Client: The target is an SCP domain-containing protein from Caenorhabditis. Its site spans a helical face and neighbouring strands and loops.

Target: MKPLLLVFLFVFSAVSADELDKFNNLRRGFAKSNAMPDMWELTSSKELLDIASHIECPTKPGANWRFFYLNGGKNARDYDNFLIEWFKKFEKTNASVVTAQVKEWEKGTAYFLEYVNPIQTKLACVDKQCTIESTDLNIKINYRRMCLFGPNNYLGMTMPIDEKSGKVPGSKCGPNGKNNDGLCVPK

Starting minibinder: MKRTKKEIIKRIQLELAEFLHELFGDDDDDDDYFERLFRDEDFDLEEFFDLEISDEALEALDERLDEDPEDLIFKLFEFLKDGFFFLFDQ

Computed backbone of the complex, before any changes:
């Protein structure tokens, strides 16, 4: 009888310091550009990492987390600013449609809005093959990484996003928070 | 008119480029990166986004471009935009 090779494939895909900094730099920039007073800094989460490691793709938001996927294609680039600017332009042109569309997205992933969701304070990412299909277009896209955001399972931003709200980034961090250059951090 | 797979993909890429041009125009030169990318003769949409598209699906998309290009390109961009989130540490 052949010996059974018991290989436990541990996906050790904790968020790197560089990756965490990229998420937080985007969140800071988004808060400053959109006058958001309550954007929290993300920190890595062992609890979310454990959850992410057991999730099957595709998934839906959990009780204490939301998610999105990262593409594994070639020519890796940081395009976060492009997609945010596209969304803001689309939102201004199609406000009522966008409001309804964001509510539908909230039932699954809200895409780029996930990582600018101000109420999240925790992040975990895992390498995971996730194939997503559009049945209308009959196209599949292959993602290679999944990130979870917690502890909230909803979007805590007002739509449409109002750049001219007059609010000061990092000015409304609650009783247990303080401003760190436009992001809320624990006191 | 009968198009090859490569011609259909190039047609889609050019429509996406035009869509992005209409959204951003000349107001922000940095935002025309994807327009230039989609117009590049060596660009491969399937490889860039790690897509799987059958020949039958491409032919159906080509027919939809003839019928209602604005609707198709909007839906296609909506589906593809998540693919712009690449691995940060590459």
């Amino acid at each position: 009888m052949k010996p059974l090779l018991l290989v436990f494939l541990f996906v050790f895909s904790a968020v790197s310091a560089d990756e965490l900094d990229k998420f937080n730099n985007l969140r800071r920039g988004f808060a400053k550009s959109n006058a958001m007073p309550d954007m929290w800094e993300l920190t890595s989460s062992k609890e979310l990492l454990d959850i992410a490691s057991h999730i099957e793709c595709p998934t839906k938001p959990g009780a204490n987390w939301r998610f999105f996927y990262l593409n594994g294609g070639k020519n890796a680039r940081d395009y976060d600013n492009f997609l945010i600017e596209w969304f803001k332009k689309f939102e201004k042109t199609n406000a009522s449609v966008v409001t309804a569309q964001v509510k539908e997205w909230e039932k699954g992933t809200a895409y780029f809005l996930e990582y600018v969701n101000p109420i999240q304070t925790k992040l975990a990412c895992v390498d995971k093959q996730c194939t997503i299909e559009s049945t209308d277009l009959n196209i599949k896209i292959n993602y290679r990484r999944m990130c979870l955001f917690g502890p909230n399972n909803y979007l805590g931003m007002t739509m449409p996003i109002d750049e001219k709200s007059g609010k000061v980034p990092g000015s409304k961090c609650g009783p247990n928070g303080k401003n760190n250059d436009g992001l809320c951090v624990p006191k | 008119m009968k198009r090859t797979k490569k011609e259909i993909i190039k047609r889609i890429q050019l429509e996406l480029a035009e869509f992005l041009h209409e959204l951003f125009g000349d107001d922000d030169d940095d935002d025309d990166y994807f327009e230039r990318l989609f117009r590049d003769e060596d660009f491969d949409l399937e490889e860039f986004f790690d897509l799987e598209i059958s020949d039958e699906a491409l032919e159906a998309l080509d027919e939809r471009l003839d019928e209602d290009p604005e609707d198709l390109i909007f839906k296609l961009f909506e589906f593809l935009k998540d693919g712009f989130f690449f691995l940060f540490d590459q």

Consultant: Every structure and binding outcome here is computed, not measured. Each round is compared with the best design so far, the parent sequence.

Client: After F49L+E52M, is the binder predicted to bind more or less avidly?

Consultant: Far less avidly, it seems. In the parent sequence, helix 3's Phe49 touches target Ile141 and hydrogen-bonds through its backbone to Asn71, while loop residue Glu52 pairs backbones with target Lys140. The variant has no reliable pose, so the cause is unclear.

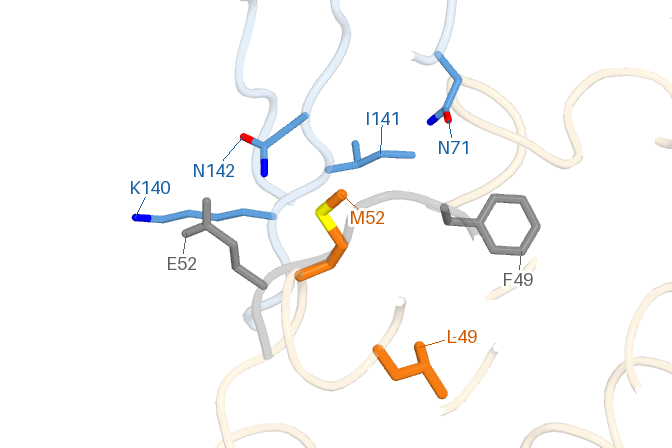
F49L+E52M laid onto the earlier pose near target Asn71, Lys140 and Ile141, with old side chains gray, new ones orange and target residues blue. Throughout, dashed lines are the polar contacts of just the one model drawn; a bond that most other predictions lack is treated as absent in the text.

Client: Is D26E+F77L predicted to strengthen or weaken binding?

Consultant: Predicted to strengthen it, so this becomes the parent sequence. Binder loop position 26 has no steady contact either way, and position 77 in helix 5 loses target Trp86. The pose shifts, bringing binder Phe24 against target Lys89, and binder Tyr33 and Phe34 against target Glu85. The smaller leucine may permit that resettling, though neither replacement is isolated.

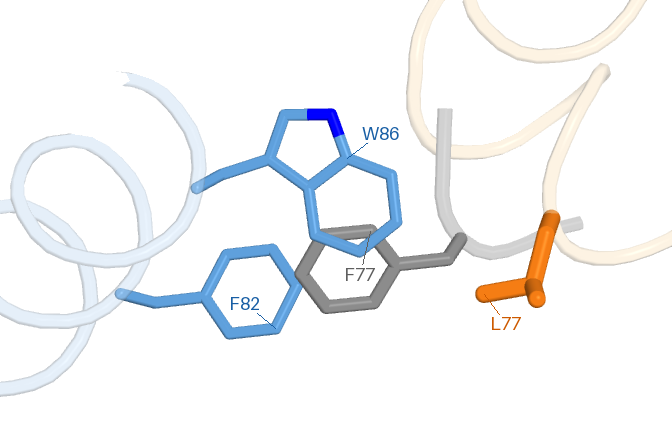
F77L with target Phe82 and Trp86.

Client: How does F34W+D50W compare with the parent sequence in predicted affinity?

Consultant: It falls far short. In binder helix 2, position 34 trades target Glu85 and Trp86 for Asp78 and Tyr79. Binder loop position 50 keeps its backbone pairing with target Asn142 but loses its salt bridge to Arg144. The added bulk may force the accompanying shift in pose.

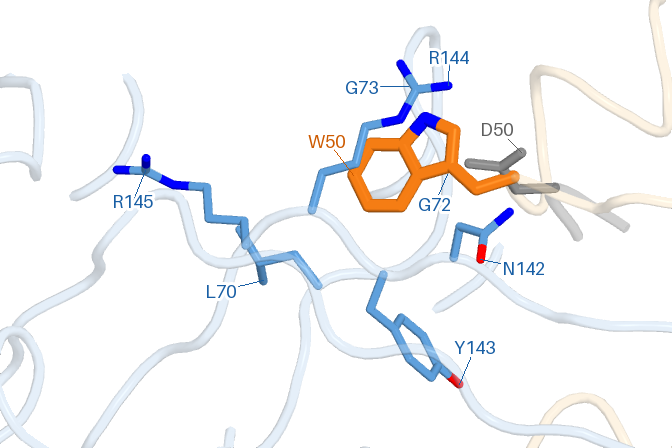
D50W with target Gly72, Asn142 and Arg144.

Client: Characterise the modelled outcome of L20V+Y33N.

Consultant: Impaired binding. In binder helix 1, position 20 moves from target Trp86 to Phe82. In helix 2, Asn33 keeps none of the tyrosine's contacts with target Phe82 and Glu85. The pose shifts, and the shorter side chains probably cover the helical face less well.

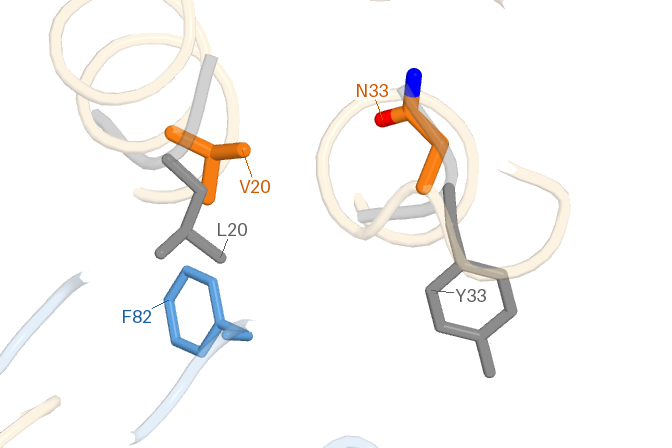
L20V+Y33N near target Phe82, with the old binder laid onto the new pose.

Client: Is predicted binding preserved, improved or reduced following F48S+R64Y?

Consultant: Reduced. In binder helix 3, Phe48 lies against target Asp78, Tyr79 and Phe82, whereas serine hydrogen-bonds to Asn75 in a shifted pose. In helix 4, Arg64's salt bridge to target Asp136 gives way to an uncharged tyrosine grazing Leu137. Either loss could matter.

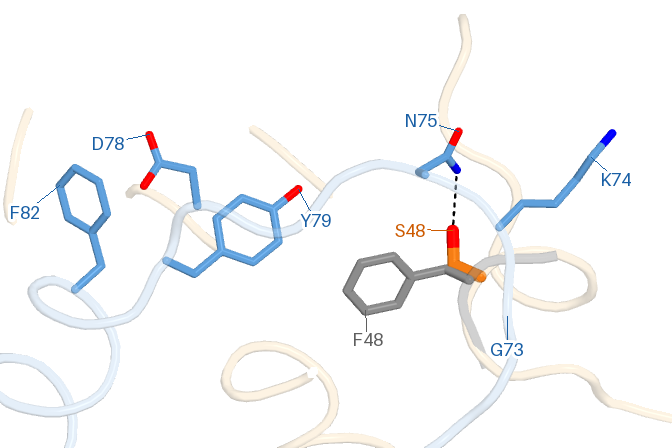
F48S with target Asn75, Asp78, Tyr79 and Phe82.

Client: Can F34W+R64V be regarded as beneficial for engaging the target?

Consultant: No, it is predicted to be strongly detrimental. Binder Trp34 again leaves target Glu85 and Trp86 as the pose shifts, and binder Val64 cannot pair with target Asp136. Both Trp34 variants fare badly, suggesting the ring is too large, but each also loses a salt bridge.

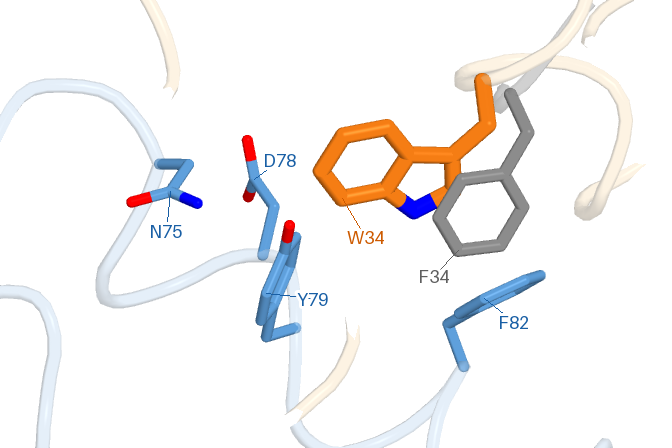
F34W near target Asp78, Tyr79 and Phe82, with the old binder laid onto the new pose.

Client: After E52T+F79H, should we expect more or less avid binding?

Consultant: Much less avid, by prediction. Binder Thr52 keeps the hydrogen bonds to target Lys140 and Asn142 but no longer rests against Lys140. In helix 5, His79 bonds to target Ser134's backbone but loses Leu137 and Ile139. A polar ring plausibly suits this greasy patch poorly.

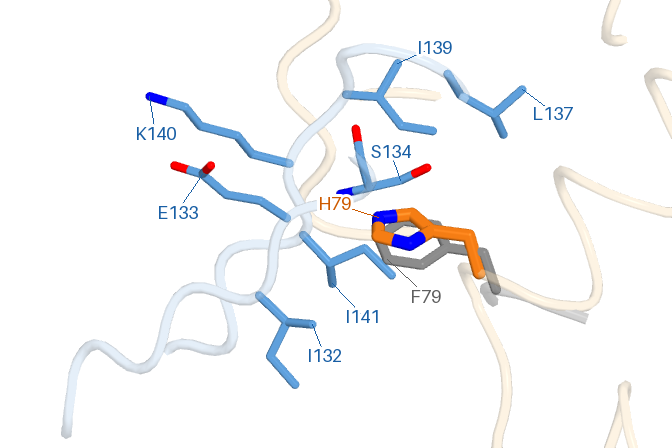
F79H with target Ile132, Ser134, Leu137, Ile139 and Ile141.

Client: Is F85P+L87A predicted to strengthen or weaken binding?

Consultant: Neither; predicted binding stays about the same, and the parent sequence stands. Binder Phe85 rests on target Trp86, whereas proline only brushes Gln101. Binder position 87 has glancing contact before and after. These loop side chains appear dispensable here.

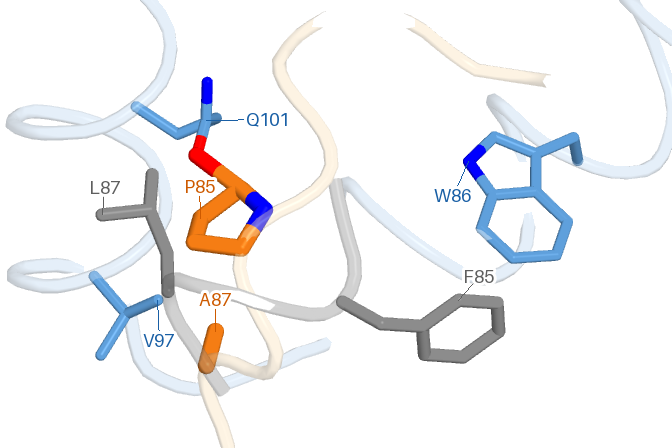
F85P+L87A with target Trp86, Val97 and Gln101.

Client: I would like to know how F24T+L51W compares in predicted affinity.

Consultant: It falls short of the parent sequence. In binder helix 1, Thr24 hydrogen-bonds to target Lys89 but gives up Trp86. Binder loop residue Trp51 touches target Ile139 and Ile141, as leucine does. Lost aromatic packing at 24 or crowding at 51 could be responsible.

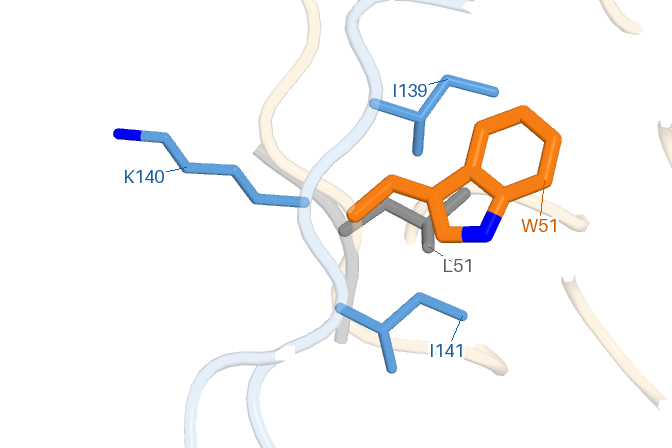
L51W with target Ile139, Lys140 and Ile141.

Client: Characterise the computed outcome of F48N+K81M.

Consultant: Improved binding, and both replacements join the parent sequence. Binder Asn48 exchanges aromatic packing for contact with target Lys74 and a hydrogen bond to Asp78. At binder loop position 81, lysine touches only target Trp86, while methionine also reaches Phe82 and Leu83. An amide seems suited to that charged edge and methionine to the hydrophobic face, but the credit cannot be divided.

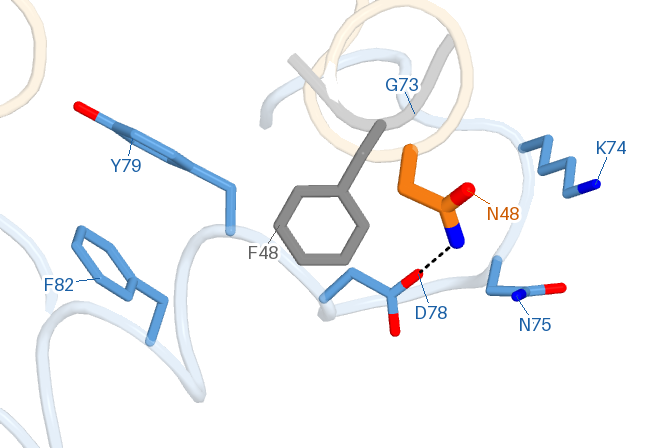
F48N with target Lys74, Asp78, Tyr79 and Phe82.

Client: Following F38T+L61K, is modelled binding preserved, improved or reduced?

Consultant: Greatly reduced. In binder helix 2, position 38 loses target Phe82. In helix 4, position 61 leaves target Ile139 for Leu137, bonding to its backbone. That bond probably cannot repay the lost hydrophobic packing.

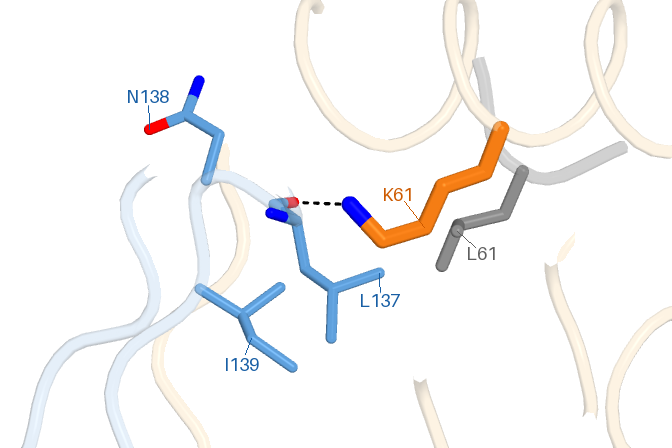
L61K with target Leu137, Asn138 and Ile139.

Client: Can F49K+I53N be considered beneficial for engagement?

Consultant: No, it is predicted to be highly detrimental. In the parent sequence, Phe49 now nestles against target Asp78, Tyr79 and Phe82, and loop residue Ile53 meets target Ile139. The variant cannot be placed with confidence, perhaps because both hydrophobic anchors turn polar.

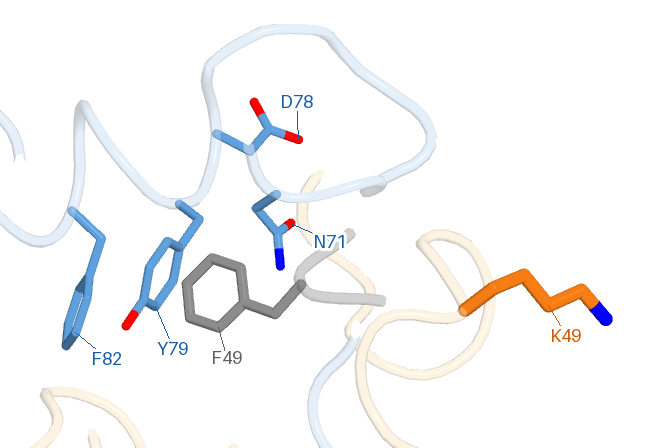
F49K laid onto the earlier pose near target Asn71, Asp78, Tyr79 and Phe82.

Client: After F34A+E47D, does the modelled binder hold on more or less avidly?

Consultant: Far less avidly, it seems. Binder Ala34 keeps target Phe82 but loses Glu85, Trp86 and Lys89. In helix 3, Asp47 retains backbone pairing with target Lys74 but loses the salt bridge. Both side chains may simply be too short.

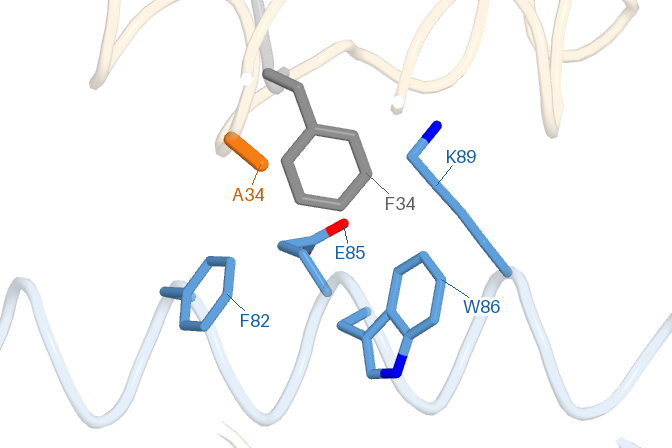
F34A with target Phe82, Glu85, Trp86 and Lys89.

Client: Is F24Y+L61I expected to strengthen or weaken binding?

Consultant: Predicted to weaken it sharply. Binder Ile61 still meets target Ile139, but binder Tyr24 loses target Trp86 and Phe90, keeping only Lys89. The pose shifts, and binder Leu20 and Leu23 also leave that tryptophan. The added hydroxyl may be hard to bury there.

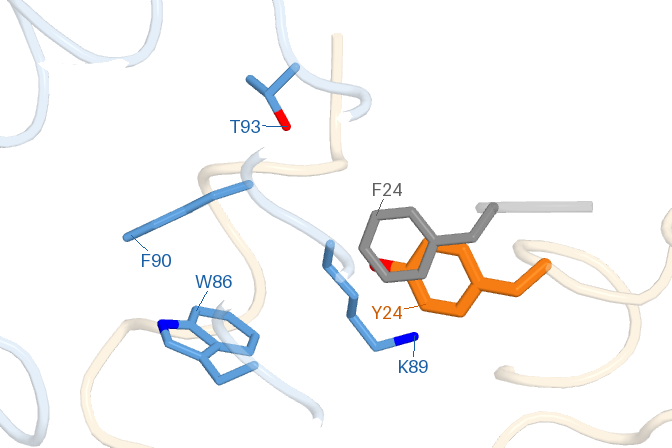
F24Y with target Trp86, Lys89 and Phe90.

Client: How does the expected affinity of F84E+F85M compare with the parent sequence's?

Consultant: It falls far short. Binder loop position 84 leaves target Trp86 and only skims Trp105, while binder Met85 keeps target Trp86 and adds Phe90. Since position 85 tolerates proline in an earlier round, swapping a ring for a charge at 84 is the likelier cause.

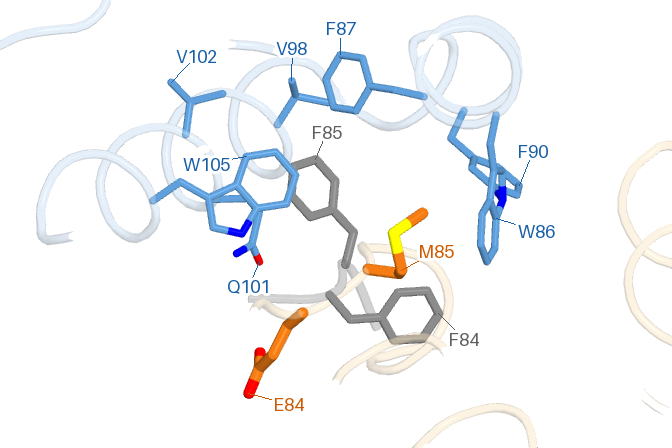
F84E+F85M with target Trp86, Phe90 and Trp105.

Client: Which design is best overall?

Consultant: The one carrying D26E+F48N+F77L+K81M, with a confidently modelled interface and far better predicted binding than the start: MKRTKKEIIKRIQLELAEFLHELFGEDDDDDDYFERLFRDEDFDLEENFDLEISDEALEALDERLDEDPEDLIFKLLEFLMDGFFFLFDQ

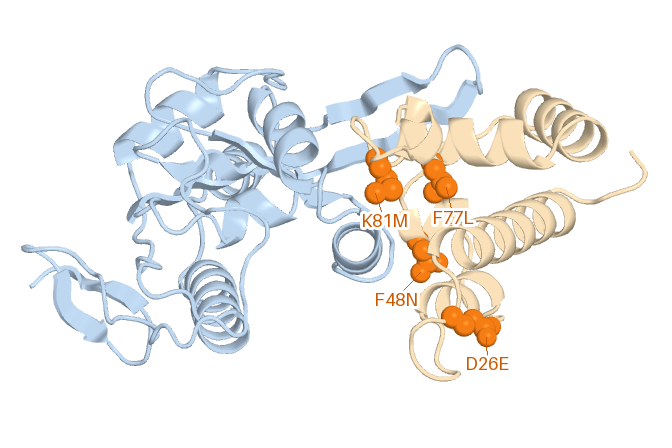
The final complex, with the target pale blue, the binder pale orange and side chains changed from the start as orange spheres.

Client: What does this target want from a binder?

Consultant: The predictions favor hydrophobic cover for target Phe82, Trp86 and Phe90, supplied by binder phenylalanines 24, 34, 38, 49 and 84, with Leu20, Tyr33 and Met81. Around target Ile139 and Ile141, they favor nonpolar binder residues Leu51, Ile53, Leu61 and Phe79, beside backbone pairing from positions 50 and 52.

At the polar edges, they favor salt bridges from binder Glu47, Asp50 and Arg64 to target Lys74, Arg144 and Asp136 respectively, and binder Asn48 bonding to target Asp78.

Replacements come in pairs, so single-position lessons remain inferences. Still, the predictions argue against breaking those bridges, resizing binder Phe34, or putting polar groups on the hydrophobic anchors, even when a new hydrogen bond forms.